# Binder side chains at the surface of a GCR1-like protein

The target is a transcription activator GCR1-like domain-containing protein from leotiomyceta, possibly just one domain of it.

Target sequence: MAANILSQYSGFQHDPNAPILEEFQRLAALRGWKAGSKRYKTTLRTCLQAESRELFRSDGRLDALQQLCRDVGVHPTPETITSCRKALQNVNVNIIDLIDSRRCGSAVETFRTRVALRNYSKMQGKIYPKQWAKSDDAIRNLLIRMW

Starting design, a 94-residue minibinder: NKHLNKEQGEELLERLRERIENSGEKVDIERLLEKIRELNERGVGAVEFHKEFKKIVKESGVSESLQKRLISVLMAFLYKYLVLPAEVLAALAQ

Co-folded model of the target and the binder:
């Protein structure tokens, strides 16, 4: 229900089912924001934080953790918050891909090692800097692999 | 770990189908996926797979945006399933 920040820009036809970075880059091009500028970085940060809100929801909600486990292929789905957190500690997944999985309904790929995840993330330009995450949940820190 | 095995290749094809169907673009999905299946059956290494994959998706007529999304799926699979030495990683960055 939360309005996507990208849909609030007049003259920009946001596709809510397209990959988030592709949509942001289309917006930035339309508005003339240069990559690396303060406006670009600040707007990108706000956009990604809004899209990731459900992933970082606080209060240790069992249903949210169980859904995250299902999203990343943890089977069977653990039945407690503690077991969900433990299972997720060993998952290497790109957070922007998780955002896009929620947007498009597509399966997300996981990686066996942090090195594989880091290499993939750099090569695809899918970096979520950890300083942009608002940490109110230990799981958020486990899922953010920013290099 | 030089190339995707048959099972991994079929998994790749299903993820590609999902992306194409979600895009709504009109393309002969079965022909495109068959070309990629045939490529995988040749057992070529990651660099050649990447090069030929890009050619196949470009020639299919899908938009440049969809091409990038499909290539991203391939890259995820290569990093997921293969052990890629530094020279291969450098070549894929090109």

## The site

The target offers a loop from G105 to R112, which includes the acidic E109 and aromatic F111. Helical residues C104, N119, Y120, M123 and Q124 flank it, and P19 and E22 contribute from earlier in the chain. The binder approaches with helices 1, 4 and 5.

Every structure and effect on binding here is computed from a model of the interface, not measured. Each variant changes the binder and is compared with the running best, which begins as the starting design.

## Helix 4 and the target's N-terminal region

What is your verdict on R69→M: a help, a hindrance, or neither? A predicted help. The helix 4 arginine lies against target P19 and forms a salt bridge with target E22. Methionine gives up that bridge but touches target A18, P19 and D100, while binder S65 moves its hydrogen bond from target E22 to D15. Broader packing may offset the lost charge pair. M69 is carried forward.

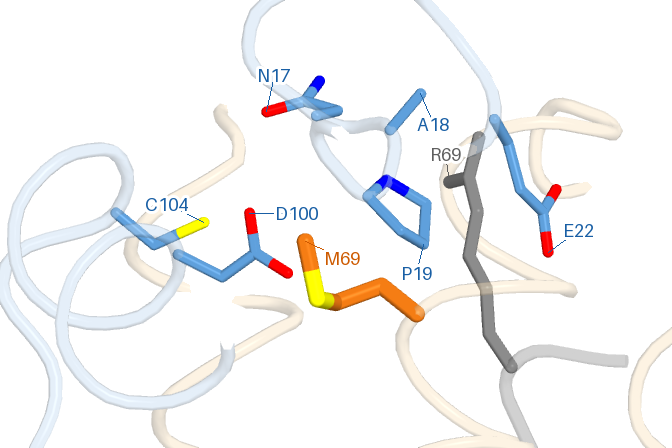
R69→M near target A18, P19, E22 and D100, with the old side chain gray, the new one orange and target residues blue. In every panel, a dashed line is a polar contact in that particular model; the discussion ignores those that don't recur across predictions.

What would you expect S65→R to do to binding strength? Probably weaken it greatly. The helix 4 serine hydrogen-bonds to target D15 and touches A18, whereas the variant has no reliable modelled position on the target. Arginine may be too long for this close approach, even with an acid nearby.

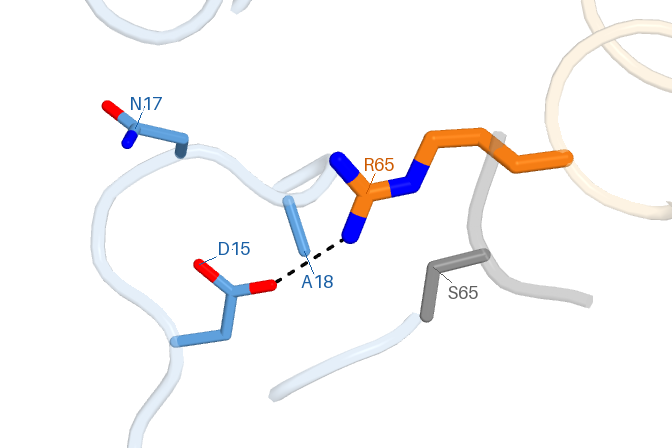
S65→R beside target D15, N17 and A18.

## Contacts along helices 1, 4 and 5

Does R19→N weaken or strengthen the association? It weakens it sharply in the prediction. From helix 1, arginine contacts target S106 and hydrogen-bonds to both that residue and the A107 backbone. With asparagine the binder's placement becomes uncertain, perhaps because the shorter side chain cannot reach the loop.

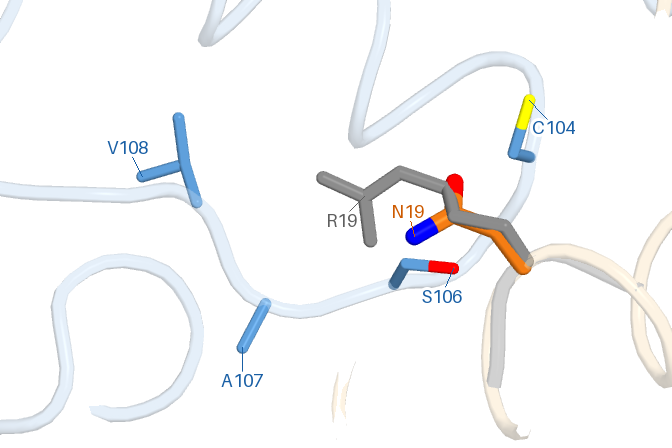
R19→N, overlaid on the earlier pose, near target S106 and A107.

The M69→A variant binds better than the running best: agree or disagree? Disagree; it is predicted to bind far worse. Methionine covers target A18, P19 and D100, and alanine leaves no convincing pose. This position seems to need a long side chain.

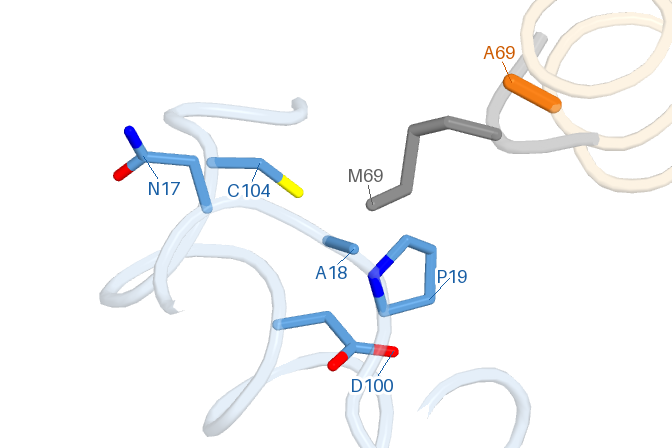
M69→A near target A18, P19 and D100.

Does R19→Y leave the target bound more firmly? No, less firmly, as modelled. Tyrosine trades arginine's bonds to target S106 and A107 for packing against A107 and a hydrogen bond to the V108 backbone. The binder shifts, and its N22 loses a bond to the target's C104 backbone. The rigid ring apparently reaches the loop only at a cost to its neighbors.

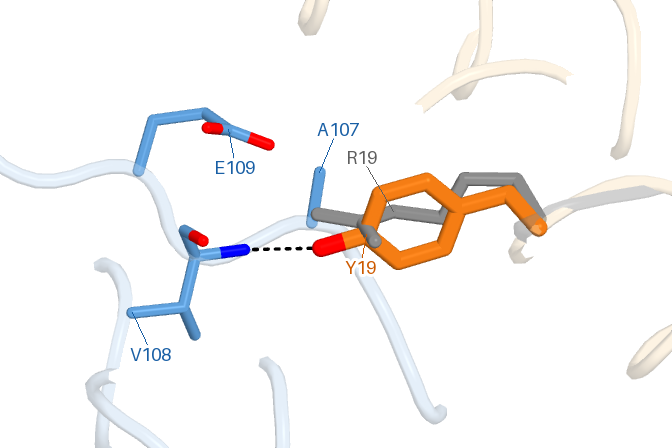
R19→Y near target A107, V108 and E109, with the old binder overlaid on the new pose.

Is A93→L a help, a hindrance, or neither? A large predicted hindrance. This helix 5 alanine only grazes target M123, and with leucine no dependable complex emerges. Crowding is possible, but so faint a contact explains little.

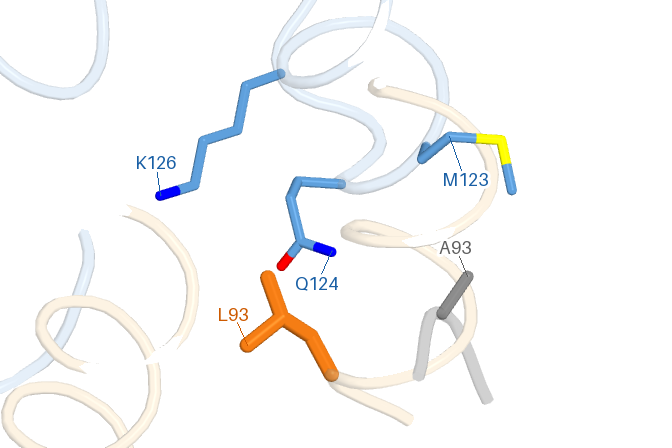
A93→L, overlaid on the earlier pose, near target M123, Q124 and K126.

What might R15→F do to binding? Probably weaken it severely. The helix 1 arginine rests against target E109 and pairs with its charge. Phenylalanine cannot form that salt bridge, a plausible reason why the variant finds no settled pose.

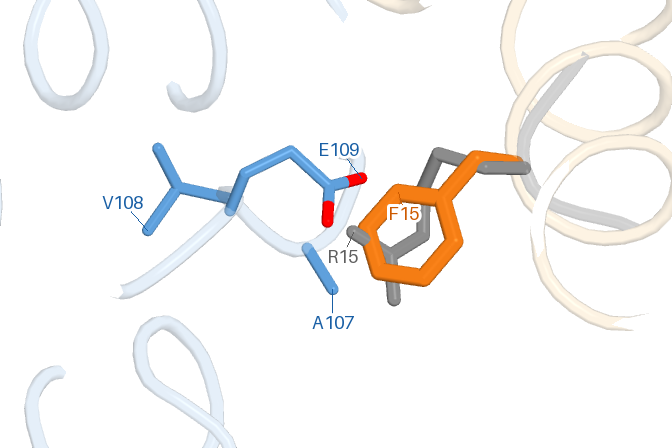
R15→F, overlaid on the earlier pose, near target A107, V108 and E109.

Does Y79→F weaken or strengthen the association? It is predicted to strengthen it. The helix 4 tyrosine sits against target N119, Y120 and M123. Phenylalanine keeps these contacts and adds target F111, while binder L89 comes to touch M123. This largely nonpolar patch may prefer a ring with no hydroxyl to bury. F79 joins the running best.

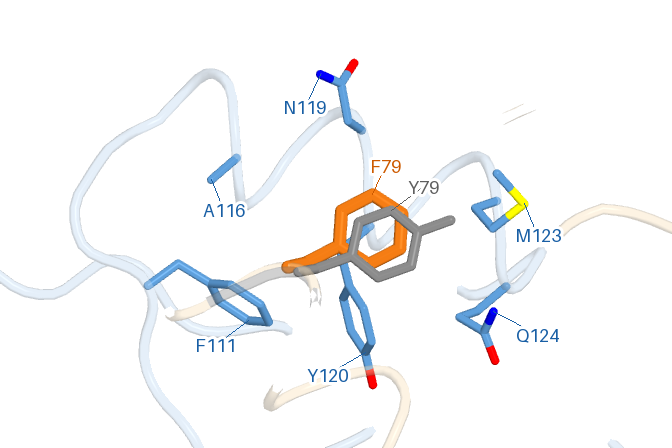
Y79→F among target F111, N119, Y120 and M123.

## Target E109 and its surroundings

Would you agree that K80→F makes a better binder? No; it is computed to bind much worse. The helix 4 lysine supplies a second salt bridge to target E109, and phenylalanine leaves the docking in doubt. The acid appears to need this positive partner too.

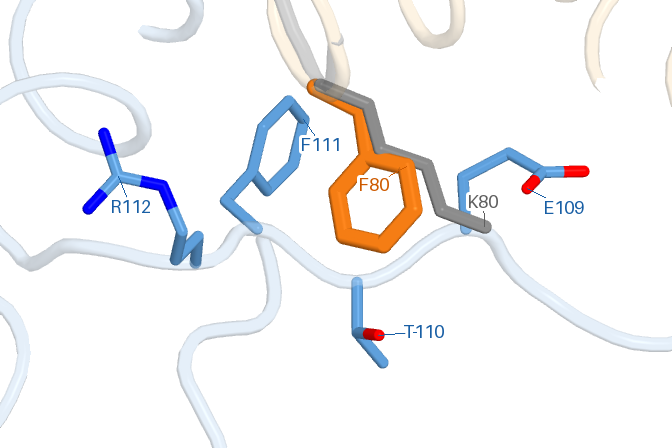
K80→F, overlaid on the earlier pose, near target E109, T110 and F111.

Do E11→R and F77→M together leave the target bound more firmly? Yes, the model says more firmly. On helix 1, E11 puts a negative charge near target E109, while arginine makes no lasting target contact. On helix 4, methionine packs against E109 as phenylalanine did. Binder E18 and K80 also gain hydrogen bonds to the backbone of target A107 and T110, respectively. Less repulsion or more flexible packing could be responsible, but the effects cannot be separated. Both changes are kept.

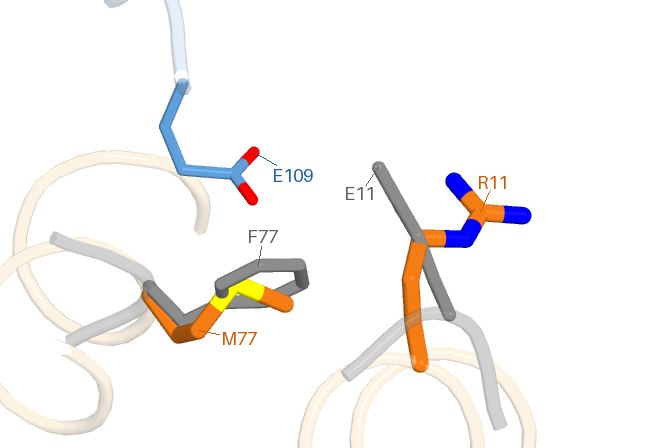
F77→M and E11→R, with target E109.

What is your verdict on R15→K? A major hindrance, by prediction. Lysine keeps the salt bridge to target E109 but loses arginine's contact with A107. Binder E18 also loses its bond to target A107, and binder K80 its packing on E109. Charge alone seems insufficient, so arginine's broad, flat tip may matter too.

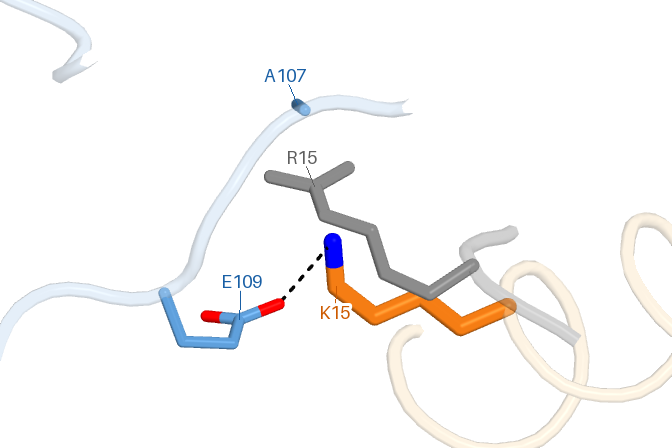
R15→K beside target A107 and E109.

What would you expect from R15→Y with A76→Y? Probably far weaker binding. R15 contacts target A107 and E109, and A76 on helix 4 nestles against target E109 and Y120. The variant cannot be placed with confidence. A lost salt bridge, a crowded alanine site, or both could be the cause.

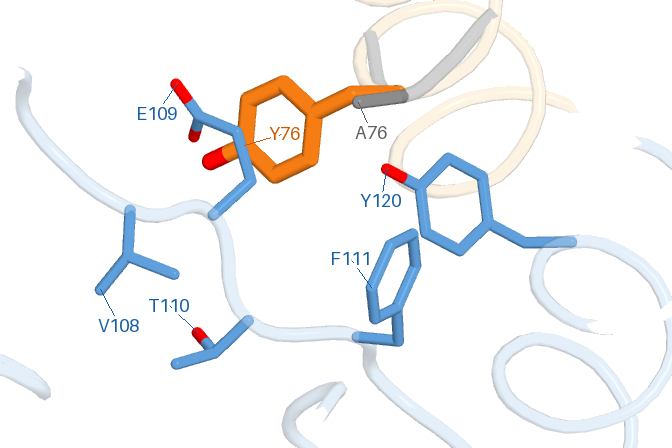
A76→Y, overlaid on the earlier pose, near target E109, F111 and Y120.

## The nonpolar patch and neighboring loops

Does F79→Y weaken or strengthen the association? It weakens it greatly in the model. Phenylalanine fits against target F111, N119, Y120 and M123, and restoring the hydroxyl leaves no trustworthy pose. This supports the inference that the patch prefers a plain ring.

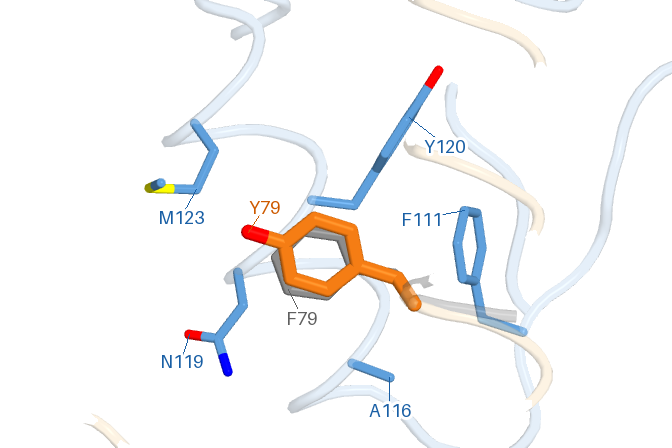
F79→Y near target F111, N119, Y120 and M123.

The M77→Q variant beats the running best: agree or disagree? Disagree; its predicted binding is worse. Glutamine replaces methionine's packing on target E109 with a hydrogen bond. Meanwhile binder E18 loses its contacts with target S106 and A107, and binder K80 stops packing on E109. Nonpolar support may hold this loop better than another polar bond.

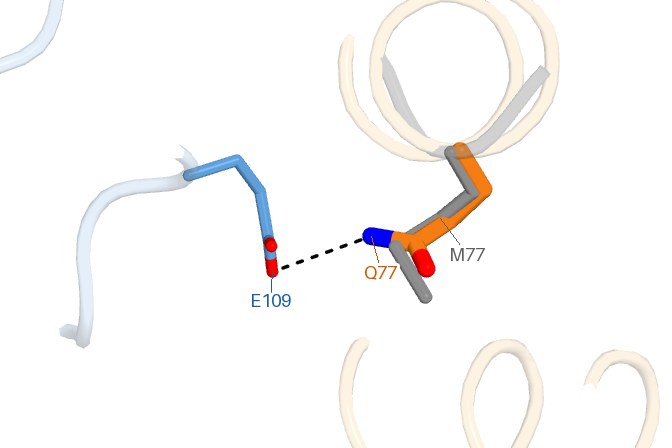
M77→Q beside target E109.

Do R19→Q and N22→Q hold the target more firmly? No, less firmly is the prediction. Q19 only brushes target S106 and A107, losing arginine's backbone bond. Q22, also on helix 1, bonds to the target's G105 backbone, where asparagine had only faint contacts with C104 and S106. Binder E18 loses its hold on the loop as well. The new bond seems not to repay these losses, though neither change is tested alone.

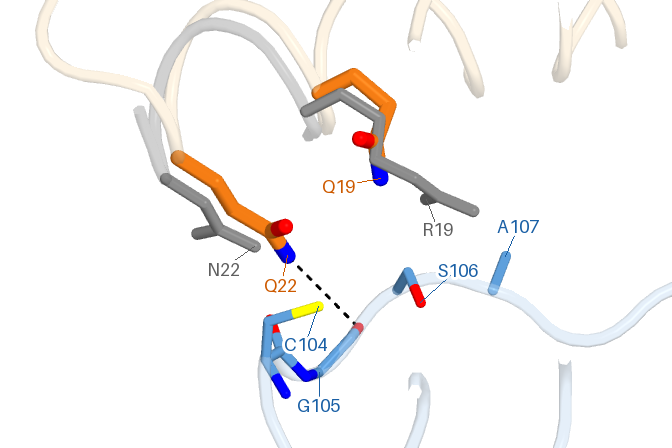
N22→Q and R19→Q along target C104 to A107.

Is M69→R a help, a hindrance, or neither? A computed help. By now methionine touches only target P19. Arginine keeps that contact and adds packing and a salt bridge with target E22. The reversal of the first result suggests that the better long side chain depends on the rest of the interface. R69 is carried forward.

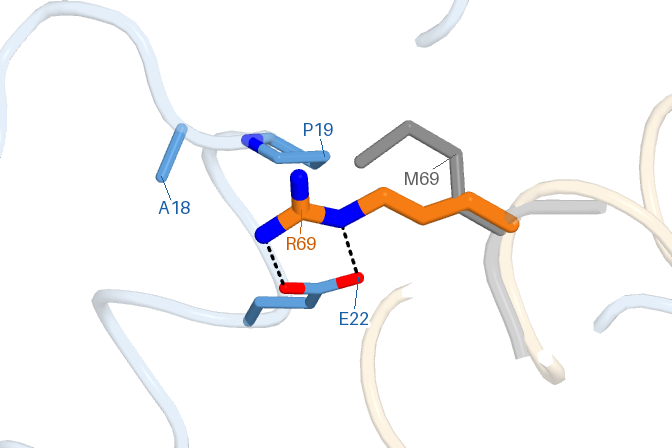
M69→R near target A18, P19 and E22.

What might N22→R with F79→Y do to binding? Probably weaken it a great deal. Arginine retains asparagine's bond to the target's C104 backbone and adds packing there. Tyrosine still touches target F111, N119 and Y120 but loses M123, as does binder M75, and binder E18 leaves the loop. Since F79→Y alone was very costly, this says little about R22.

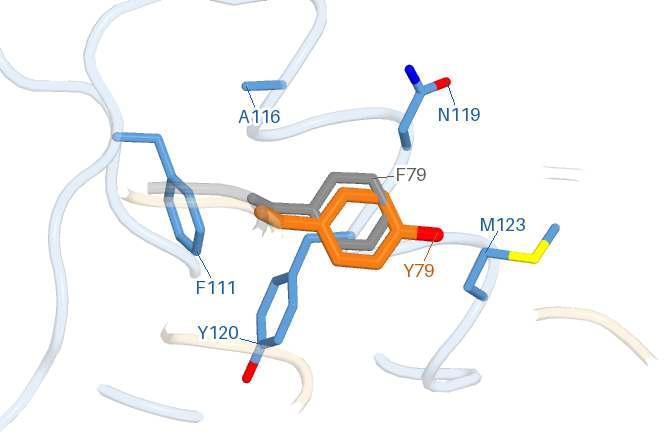
F79→Y among target F111, A116, N119, Y120 and M123.

Do E18→F and L92→V weaken or strengthen the association? They are predicted to weaken it drastically. On helix 1, E18 touches target S106 and bonds to the A107 backbone, while L92 on helix 5 leans on target M123. The variant has no credible pose. Phenylalanine cannot make that bond and valine has less reach, so either could contribute.

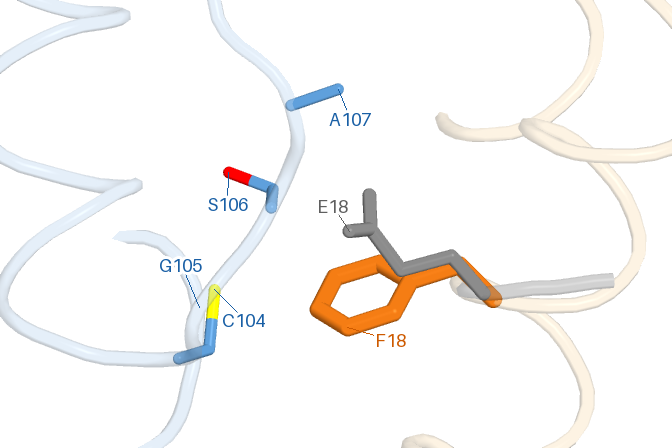
E18→F, overlaid on the earlier pose, along target C104 to A107.

## The whole interface

The best design overall carries E11→R, F77→M and Y79→F, with arginine restored at position 69. It is predicted to bind far better than the starting design, and its interface is modelled with confidence.

Final sequence: NKHLNKEQGERLLERLRERIENSGEKVDIERLLEKIRELNERGVGAVEFHKEFKKIVKESGVSESLQKRLISVLMAMLFKYLVLPAEVLAALAQ

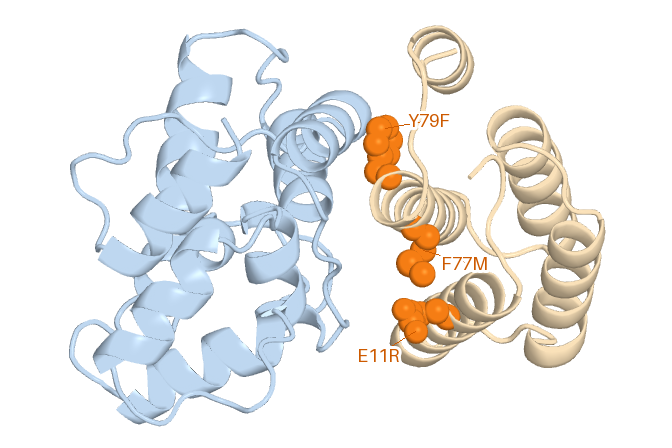
The final complex, with the target pale blue, the binder pale orange and side chains that differ from the start as orange spheres.

## What this target wants from a binder

Around target E109, the predictions favor positive charges from binder R15 and K80, with nonpolar packing from M77. They disfavor aromatics at 15 or 80, lysine at 15 and glutamine at 77. Replacing the nearby binder acid E11 may also help, though it is tested only in a pair.

For the patch of target F111, N119, Y120 and M123, they favor phenylalanine over tyrosine at binder position 79. Binder A76, M75, L89 and L92 pack around it, and S72 hydrogen-bonds to target Q124 and K126.

Along target C104 to A107, the favored design uses polar E18, R19 and N22 to bond with the backbone, and every replacement tried for R19 comes in a variant that fares worse. Near target P19 and E22, binder position 69 appears to need length, with arginine preferred in the final setting. The predictions also warn against arginine for the small binder residue S65 and leucine for A93.